Researcher: The target is cobalt-precorrin-8 methylmutase from Methanothermobacter thermautotrophicus.

Target sequence: MMGASTGQGYEIARKSREIVRELISEDISSLGPAEVAIVERIVHSTADPEYARITEFSQGFVDEALRSLRSSGGILTDIEMVRAGISHPSRCYIREPAVRELAEKRDITRAAASMEYAASQGFRGIVVIGNAPTALMKVIELTLEGLMDARAVIGVPVGFVGAAESKEALRGTEIPHMITRGPKGGTPVAVAAANALIALSKDKEV

Starting minibinder: GVEQLRRIIAVQQRVLAAFVEANEEDRRRMRAAGLGPDDEPGPGYLTQLHIRDFLRGMARFLEILTRKLNEALAAQ

Modelled complex:
């Protein structure tokens, strides 16, 4: 969208949000304002209004995510493309030599190893899974075992095998989370959700 | 509670079973196409490493849920 530094740019962005809101109004009627803001950003970013129907939030997800951001909690991503799209300092360990070594040692994917590595570094905060089902499963394990302080999880891996299943596993936990049901997810969804939370963390109306 | 954990475990067991079945079908398709287990998969296929890692993750999740169930039963 055009930059927000002009009056015209602001009005175009506002009208775009209104159009999106009208398209998804029935699907979002039970959501709170913060959850609506997240869904609207996802739909706008993907041009896919189905996300209003398939996006689910655990009770307290937004509150926990905002509390984390406001108390110096970090943001951890499973792939570099998500990290690069997030408008707040964030970490992705996928390229660390130690992660490659850990993946070989554990006979696990590099994405899963990057989560174990982050835990070993004392990571605390929001975890954003925009691609890998194995990374999401590792975050669930580490958090439920008390080895990672995942304050909230954006669990939106993508693909036909594993993604839906990993998101159903996350839904079955008490970890604060959001998911997108089924195979849909990916970088645009993860980035949109994270950036919506970052914007909300700077807003006193939440 | 005990009944909530039993329901969650049952759901996750069905999810795992569905994943195993889907993977076996993908393996059959790969063999029919002349692809070995270590060949580069096309869209819709997983490598053997990804499959092993995912299955281990699901199994561990079920172990954790089962432990929570046993703790809940012992507290009754």
């Amino acid at each position: 969208m055009m930059g927000a530094s002009t009056g015209q740019g602001y009005e175009i962005a506002r009208k775009s949000r209104e159009i999106v809101r009208e398209l998804i109004s029935e699907d979002i009627s039970s959501l709170g304002p913060a959850e609506v803001a997240i869904v609207e950003r996802i739909v706008h970013s993907t041009a896919d209004p189905e996300y209003a129907r398939i996006t689910e939030f655990s009770q307290g997800f937004v509150d926990e995510a905002l509390r984390s951001l406001r108390s110096s909690g970090g943001i951890l991503t499973d792939i570099e493309m998500v990290r690069a799209g997030i408008s707040h300092p964030s970490r992705c360990y996928i390229r660390e030599p130690a992660v490659r070594e850990l993946a070989e040692k554990r006979d696990i994917t590099r994405a899963a190893a990057s989560m174990e590595y982050a835990a070993s570094q004392g990571f605390r905060g929001i975890v954003v899974i925009g691609n890998a089902p194995t990374a999401l499963m590792k975050v669930i394990e580490l958090t439920l075992e008390g080895l990672m302080d995942a304050r909230a999880v954006i669990g939106v891996p993508v693909g036909f095998v594993g993604a839906a299943e990993s998101k159903e596993a996350l839904r079955g936990t008490e970890i604060p989370h959001m998911i997108t049901r089924g195979p849909k997810g990916g970088t645009p969804v993860a980035v949109a959700a994270a950036n919506a939370l970052i914007a909300l963390s700077k807003d006193k109306e939440v | 509670g005990v009944e909530q954990l039993r329901r969650i475990i049952a759901v996750q067991q069905r999810v795992l079973a569905a994943f195993v079945e889907a993977n076996e079908e993908d393996r059959r398709r790969m063999r029919a196409a002349g692809l070995g287990p270590d060949d580069e998969p096309g869209p819709g296929y997983l490598t053997q490493l990804h499959i092993r890692d995912f299955l281990r993750g699901m199994a561990r999740f079920l172990e954790i849920l089962t432990r929570k169930l046993n703790e809940a039963l012992a507290a009754q």

Modeller: All structures and binding effects here are computed, and none has been checked by experiment.

Researcher: What does D26Q, in the binder's first helix, do?

Modeller: Predicted binding is about the same, so the starting design remains the parent. The aspartate has no consistent partner, and the glutamine only grazes target V161. Binder G44 gains backbone hydrogen bonds to target F160 and V161, while binder L49 loses touch with target D107 and I108.

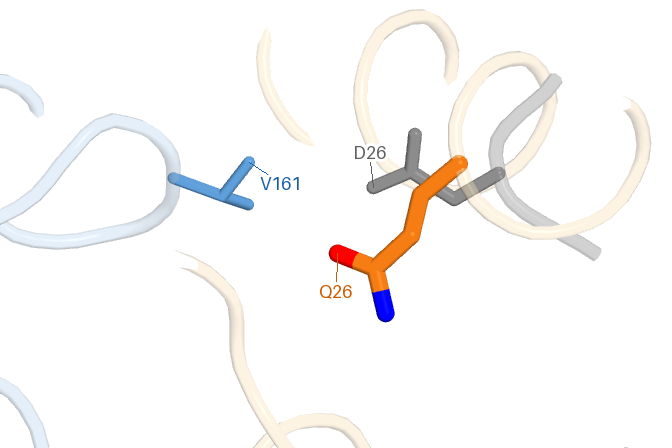
D26Q near target V161, with the old side chain gray, the new one orange and target residues blue. Only one of the repeated predictions is pictured each time, with dashes for its possible hydrogen bonds; a bond that most other predictions lack is treated as absent in the text.

Researcher: And F54M, in the second helix?

Modeller: That swap is predicted to stabilize the complex and gives us a new parent. The phenylalanine lies against target P133, M137, G162, E165 and S166. Methionine keeps P133, M137 and G162 and adds T134, while binder M58 picks up target E165. A flexible chain probably fits this partly nonpolar patch better than a rigid ring.

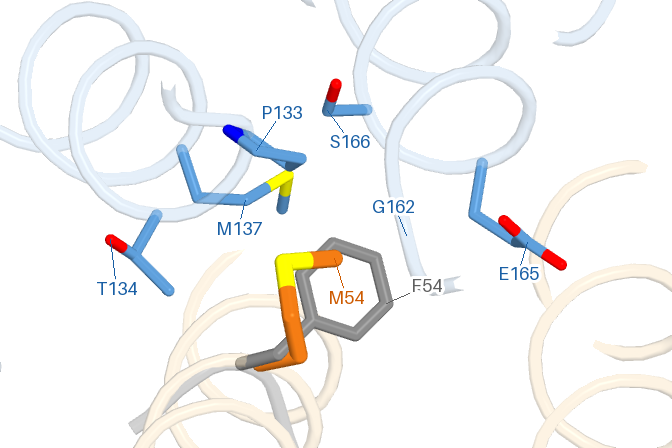
F54M among target P133, T134, M137, G162, E165 and S166.

Researcher: What about I51V/M54A, both in that helix?

Modeller: Predicted binding is far weaker, and the parent stays. There, binder I51 just brushes target V161, while M54 sits against target P133, T134, M137 and G162. The variant cannot be placed reliably, so its contacts are unknown. Alanine may leave that patch unfilled, but this step cannot separate the two swaps.

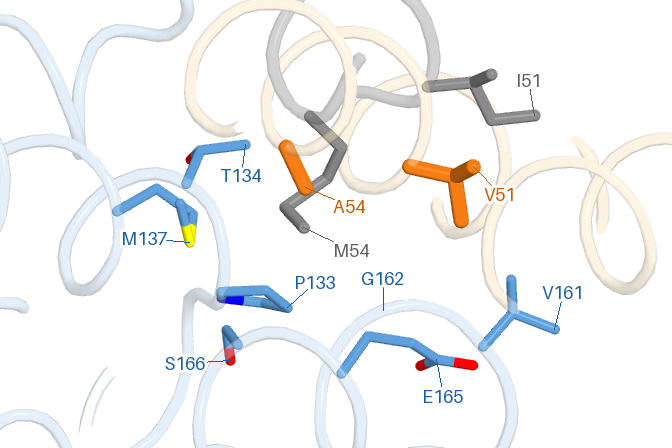
I51V/M54A with target P133, T134, M137, V161 and G162.

Researcher: How does M54Q compare?

Modeller: It comes out level in the prediction, and we keep methionine. Glutamine gives up target P133, T134 and M137 but stays against G162 and hydrogen-bonds to its backbone. That bond may offset the lost packing, which suggests a flexible chain of this length can be either polar or nonpolar.

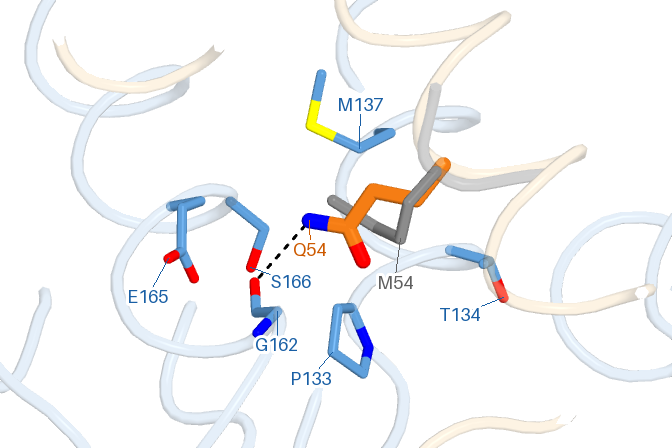
M54Q beside target P133, T134, M137 and G162.

Researcher: What happens with V11Y/F19H, in the first helix?

Modeller: The pair is expected to reduce affinity and is set aside. Binder V11 has no regular contact, and tyrosine only skims target E168. Binder F19 rests on target V161 and E165, whereas histidine hydrogen-bonds to E165 but leaves V161. Losing nonpolar cover for that valine could be the cost, though either swap may be responsible.

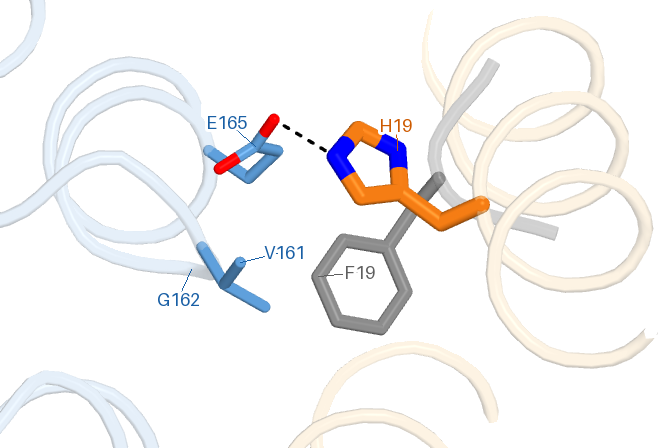
F19H near target V161, G162 and E165.

Researcher: And R56A, in the second helix?

Modeller: It probably comes out behind in the prediction, so arginine stays. Binder R56 forms a salt bridge with target D107 and hydrogen-bonds to its backbone. Alanine can do neither, which likely loosens the hold on that target loop.

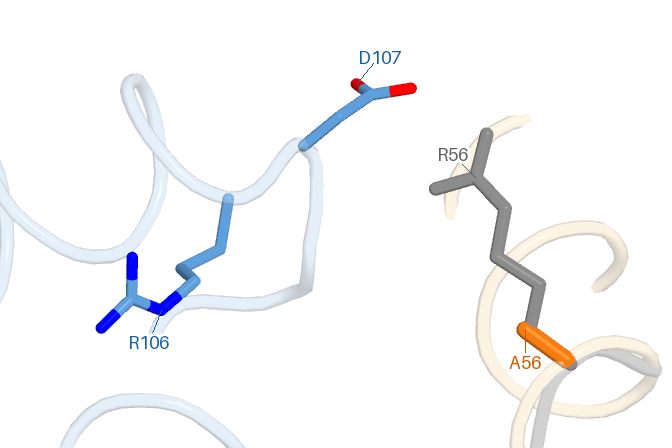
R56A beside target R106 and D107.

Researcher: What does D53T do, a turn away?

Modeller: Expected affinity is essentially unchanged, and so the parent stands. Both side chains nestle against target I108, T109 and T134 and hydrogen-bond to the T109 backbone. Threonine lacks aspartate's additional bond to the T109 side chain, so that bond and the negative charge both look dispensable.

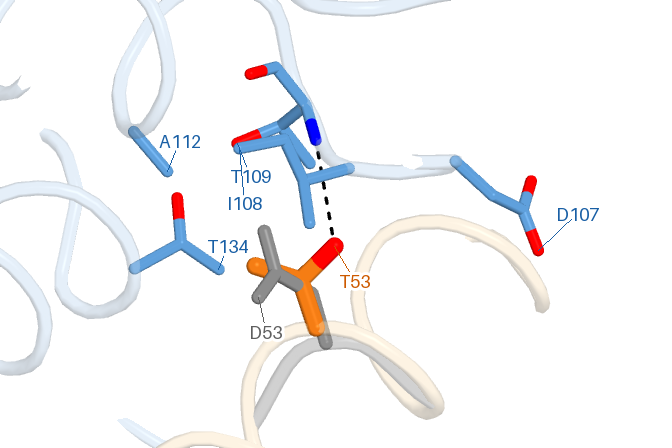
D53T with target I108, T109 and T134.

Researcher: How about L49K, near the start of that helix?

Modeller: This step is predicted to destabilize the complex, so we retain leucine. It lies along target D107, I108 and T109, while lysine touches only I108 and hydrogen-bonds to its backbone. Leucine's broader packing seems to be worth more than the new bond, even with the binder's loop gaining contacts at target F160 and V161.

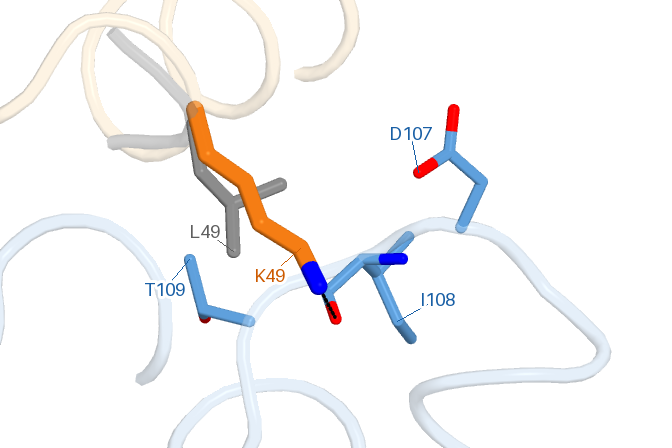
L49K alongside target D107, I108 and T109.

Researcher: And K68Q, toward the helix's other end?

Modeller: Predicted binding is probably weaker, and the swap is not kept. Lysine makes only glancing contact with target L144, and glutamine has no steady partner. Binder I64 loses target E141, while the binder's loop gains contacts with target V161. These shifts do not clearly explain the result.

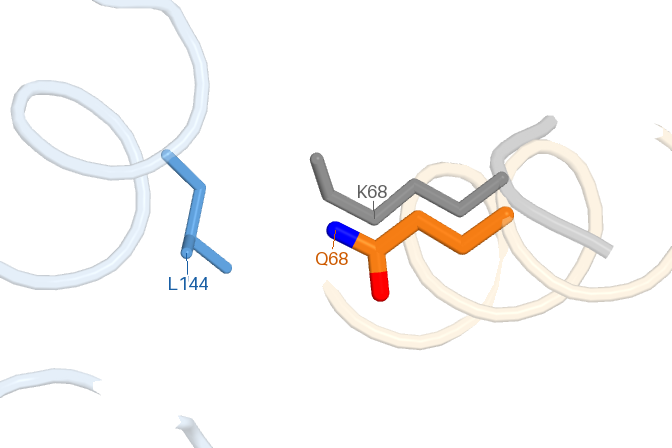
K68Q near target L144.

Researcher: What about I8S/G57I, one swap in each helix?

Modeller: Together they leave predicted binding about where it was, so neither carries forward. Binder I8 leans on target G172, and serine hydrogen-bonds to that backbone instead. Binder G57 hardly reaches target M137, whereas isoleucine settles against M137 and K138. Elsewhere, binder Q4 gains a hydrogen bond to target E174 and binder Q12 loses one to target E168. Gains and losses may cancel, or both swaps may be neutral.

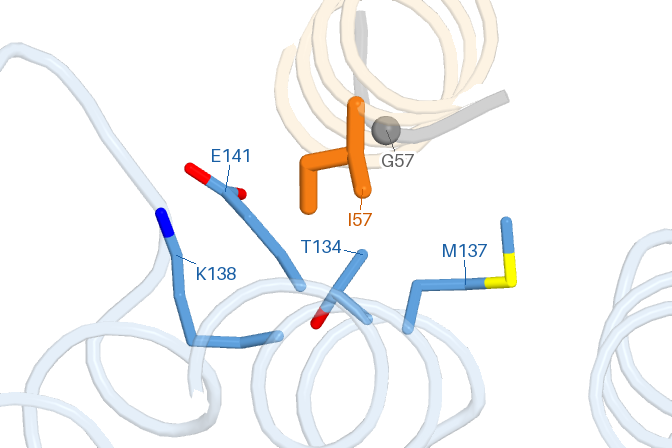
G57I with target T134, M137, K138 and E141.

Researcher: How does F61V fare, in the second helix?

Modeller: It comes out far ahead in the prediction and becomes the parent. Phenylalanine contacts target I140, L144, A169 and T173, while valine touches I140 and E141. The first helix's contacts shift too: binder Q4 and I8 engage target E174, and binder V11 meets target G172. The ring may be too bulky here, with a compact nonpolar group letting both helices seat better.

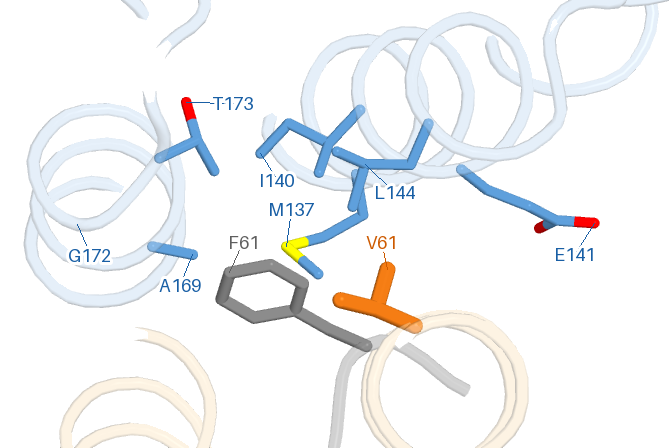
F61V among target I140, E141, L144, A169 and T173.

Researcher: And I64Y, one turn along?

Modeller: Predicted binding is weaker, so isoleucine stays. It rests against target E141, L144 and E145. Tyrosine hydrogen-bonds to the L144 backbone but gives up E141. Binder V61 also loses target I140, and binder R60 loses a salt bridge to target E145 and sits near the like charge of target K138. The larger ring appears to disturb its neighbours.

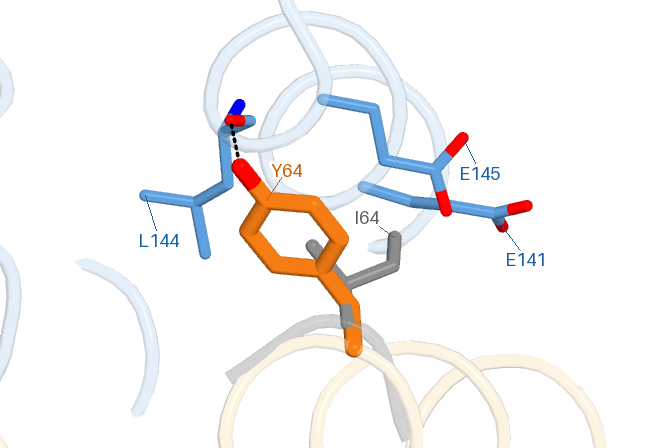
I64Y beside target E141, L144 and E145.

Researcher: What does I8L/V61E do, across the two helices?

Modeller: It is expected to reduce affinity sharply, and the parent is retained. The binder takes a different pose, with its residue 8 moving from target E174 to E141, L144 and E145. Binder V61 contacts target I140 and E141, but the glutamate lies against target I108, pairs with K138 and sits close to the negative E141. A charge plausibly suits the valine's site poorly, although neither swap is seen alone.

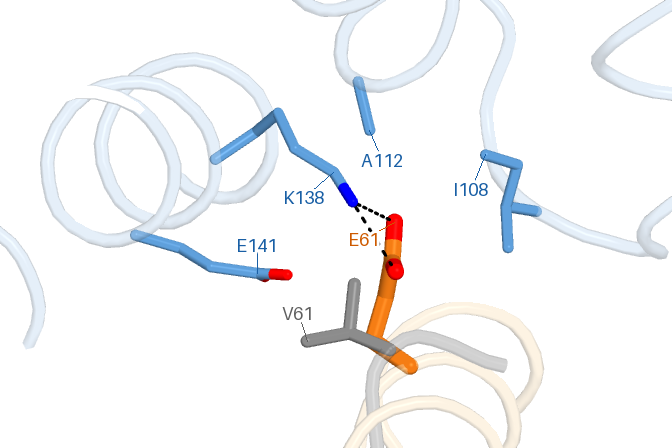
V61E with target I108, A112, K138 and E141, the old binder overlaid on the new pose.

Researcher: What about R56P, in the second helix?

Modeller: That is predicted to destabilize the complex greatly, so arginine stays again. Like alanine, proline forfeits the salt bridge and hydrogen bond to target D107. It also lacks the backbone NH a helix needs, and distortion could explain the larger penalty. In keeping with a wider disturbance, binder F19 loses target V161 and G162.

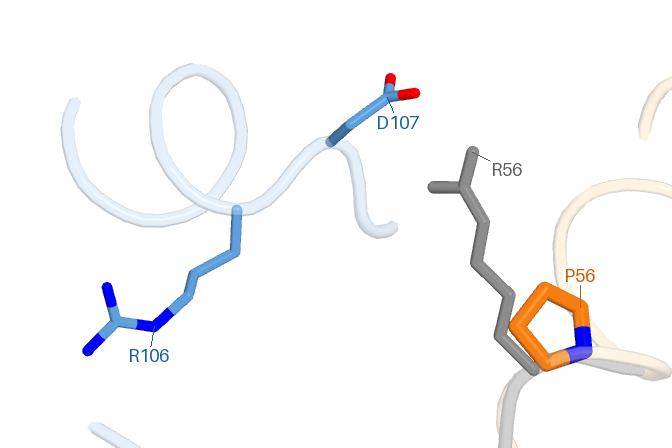
R56P beside target R106 and D107.

Researcher: And D26Q/G57I, one in each helix?

Modeller: This pair is expected to enhance affinity and becomes the parent. Binder D26 by now rests on target V161, which glutamine only brushes, while binder A22 gains that contact. Where glycine scarcely meets target M137, isoleucine spans M137, K138 and E141, plausibly filling a gap beside the methionine and the carbon stretches of the charged side chains. Binder R60 loses its salt bridge to target E141. Both swaps appear in neutral steps on earlier parents, so their effect may depend on context, and neither gets sole credit.

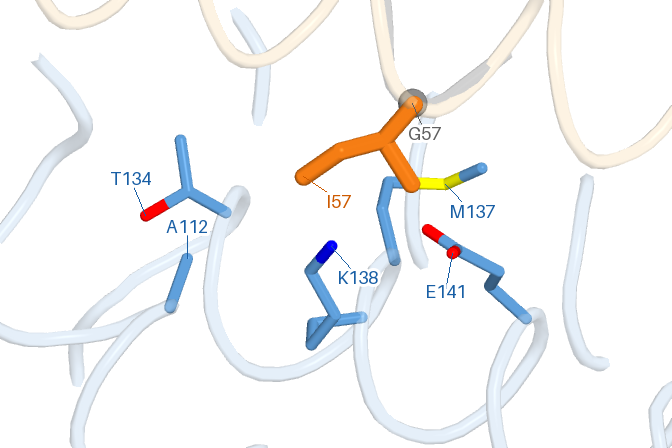
G57I among target A112, T134, M137, K138 and E141.

Researcher: Which design is best overall?

Modeller: The one carrying D26Q/F54M/G57I/F61V. Its predicted binding is far stronger than the starting design's, and its interface is modelled with confidence.

Final sequence: GVEQLRRIIAVQQRVLAAFVEANEEQRRRMRAAGLGPDDEPGPGYLTQLHIRDMLRIMARVLEILTRKLNEALAAQ

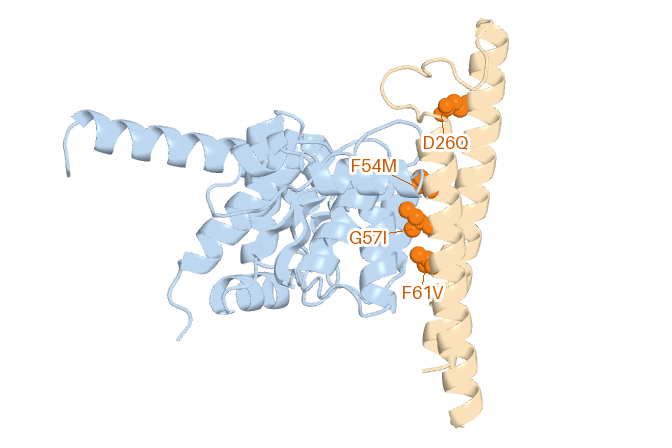
The final complex, with the target pale blue, the binder pale orange and the side chains of D26Q/F54M/G57I/F61V as orange spheres.

Researcher: So what does this target want from a binder?

Modeller: The predictions favor moderately sized side chains along the binder's second helix. Position 54 does best with flexible methionine or glutamine near target G162, and position 61 with compact valine against target I140. Isoleucine suits position 64 beside target L144, and may help at 57 over target M137.

At the target's D107 to T109 loop, they favor leucine at binder position 49, a small hydrogen-bonding residue at 53, and probably arginine at 56, although its bridge to D107 is not evident in the final model. In that model, binder F19, A22 and the G44 to L46 loop cover target V161, while binder R52 pairs with target D107 and binder R60 and R67 with target E145.

The predictions argue against aromatic rings at binder positions 54, 61 and 64, lysine at 49 and proline at 56. Alanine at 54, glutamate at 61 and histidine at 19 are also suspect, though only from paired swaps. A new hydrogen bond gained at the expense of packing tends to bring no predicted benefit on this surface.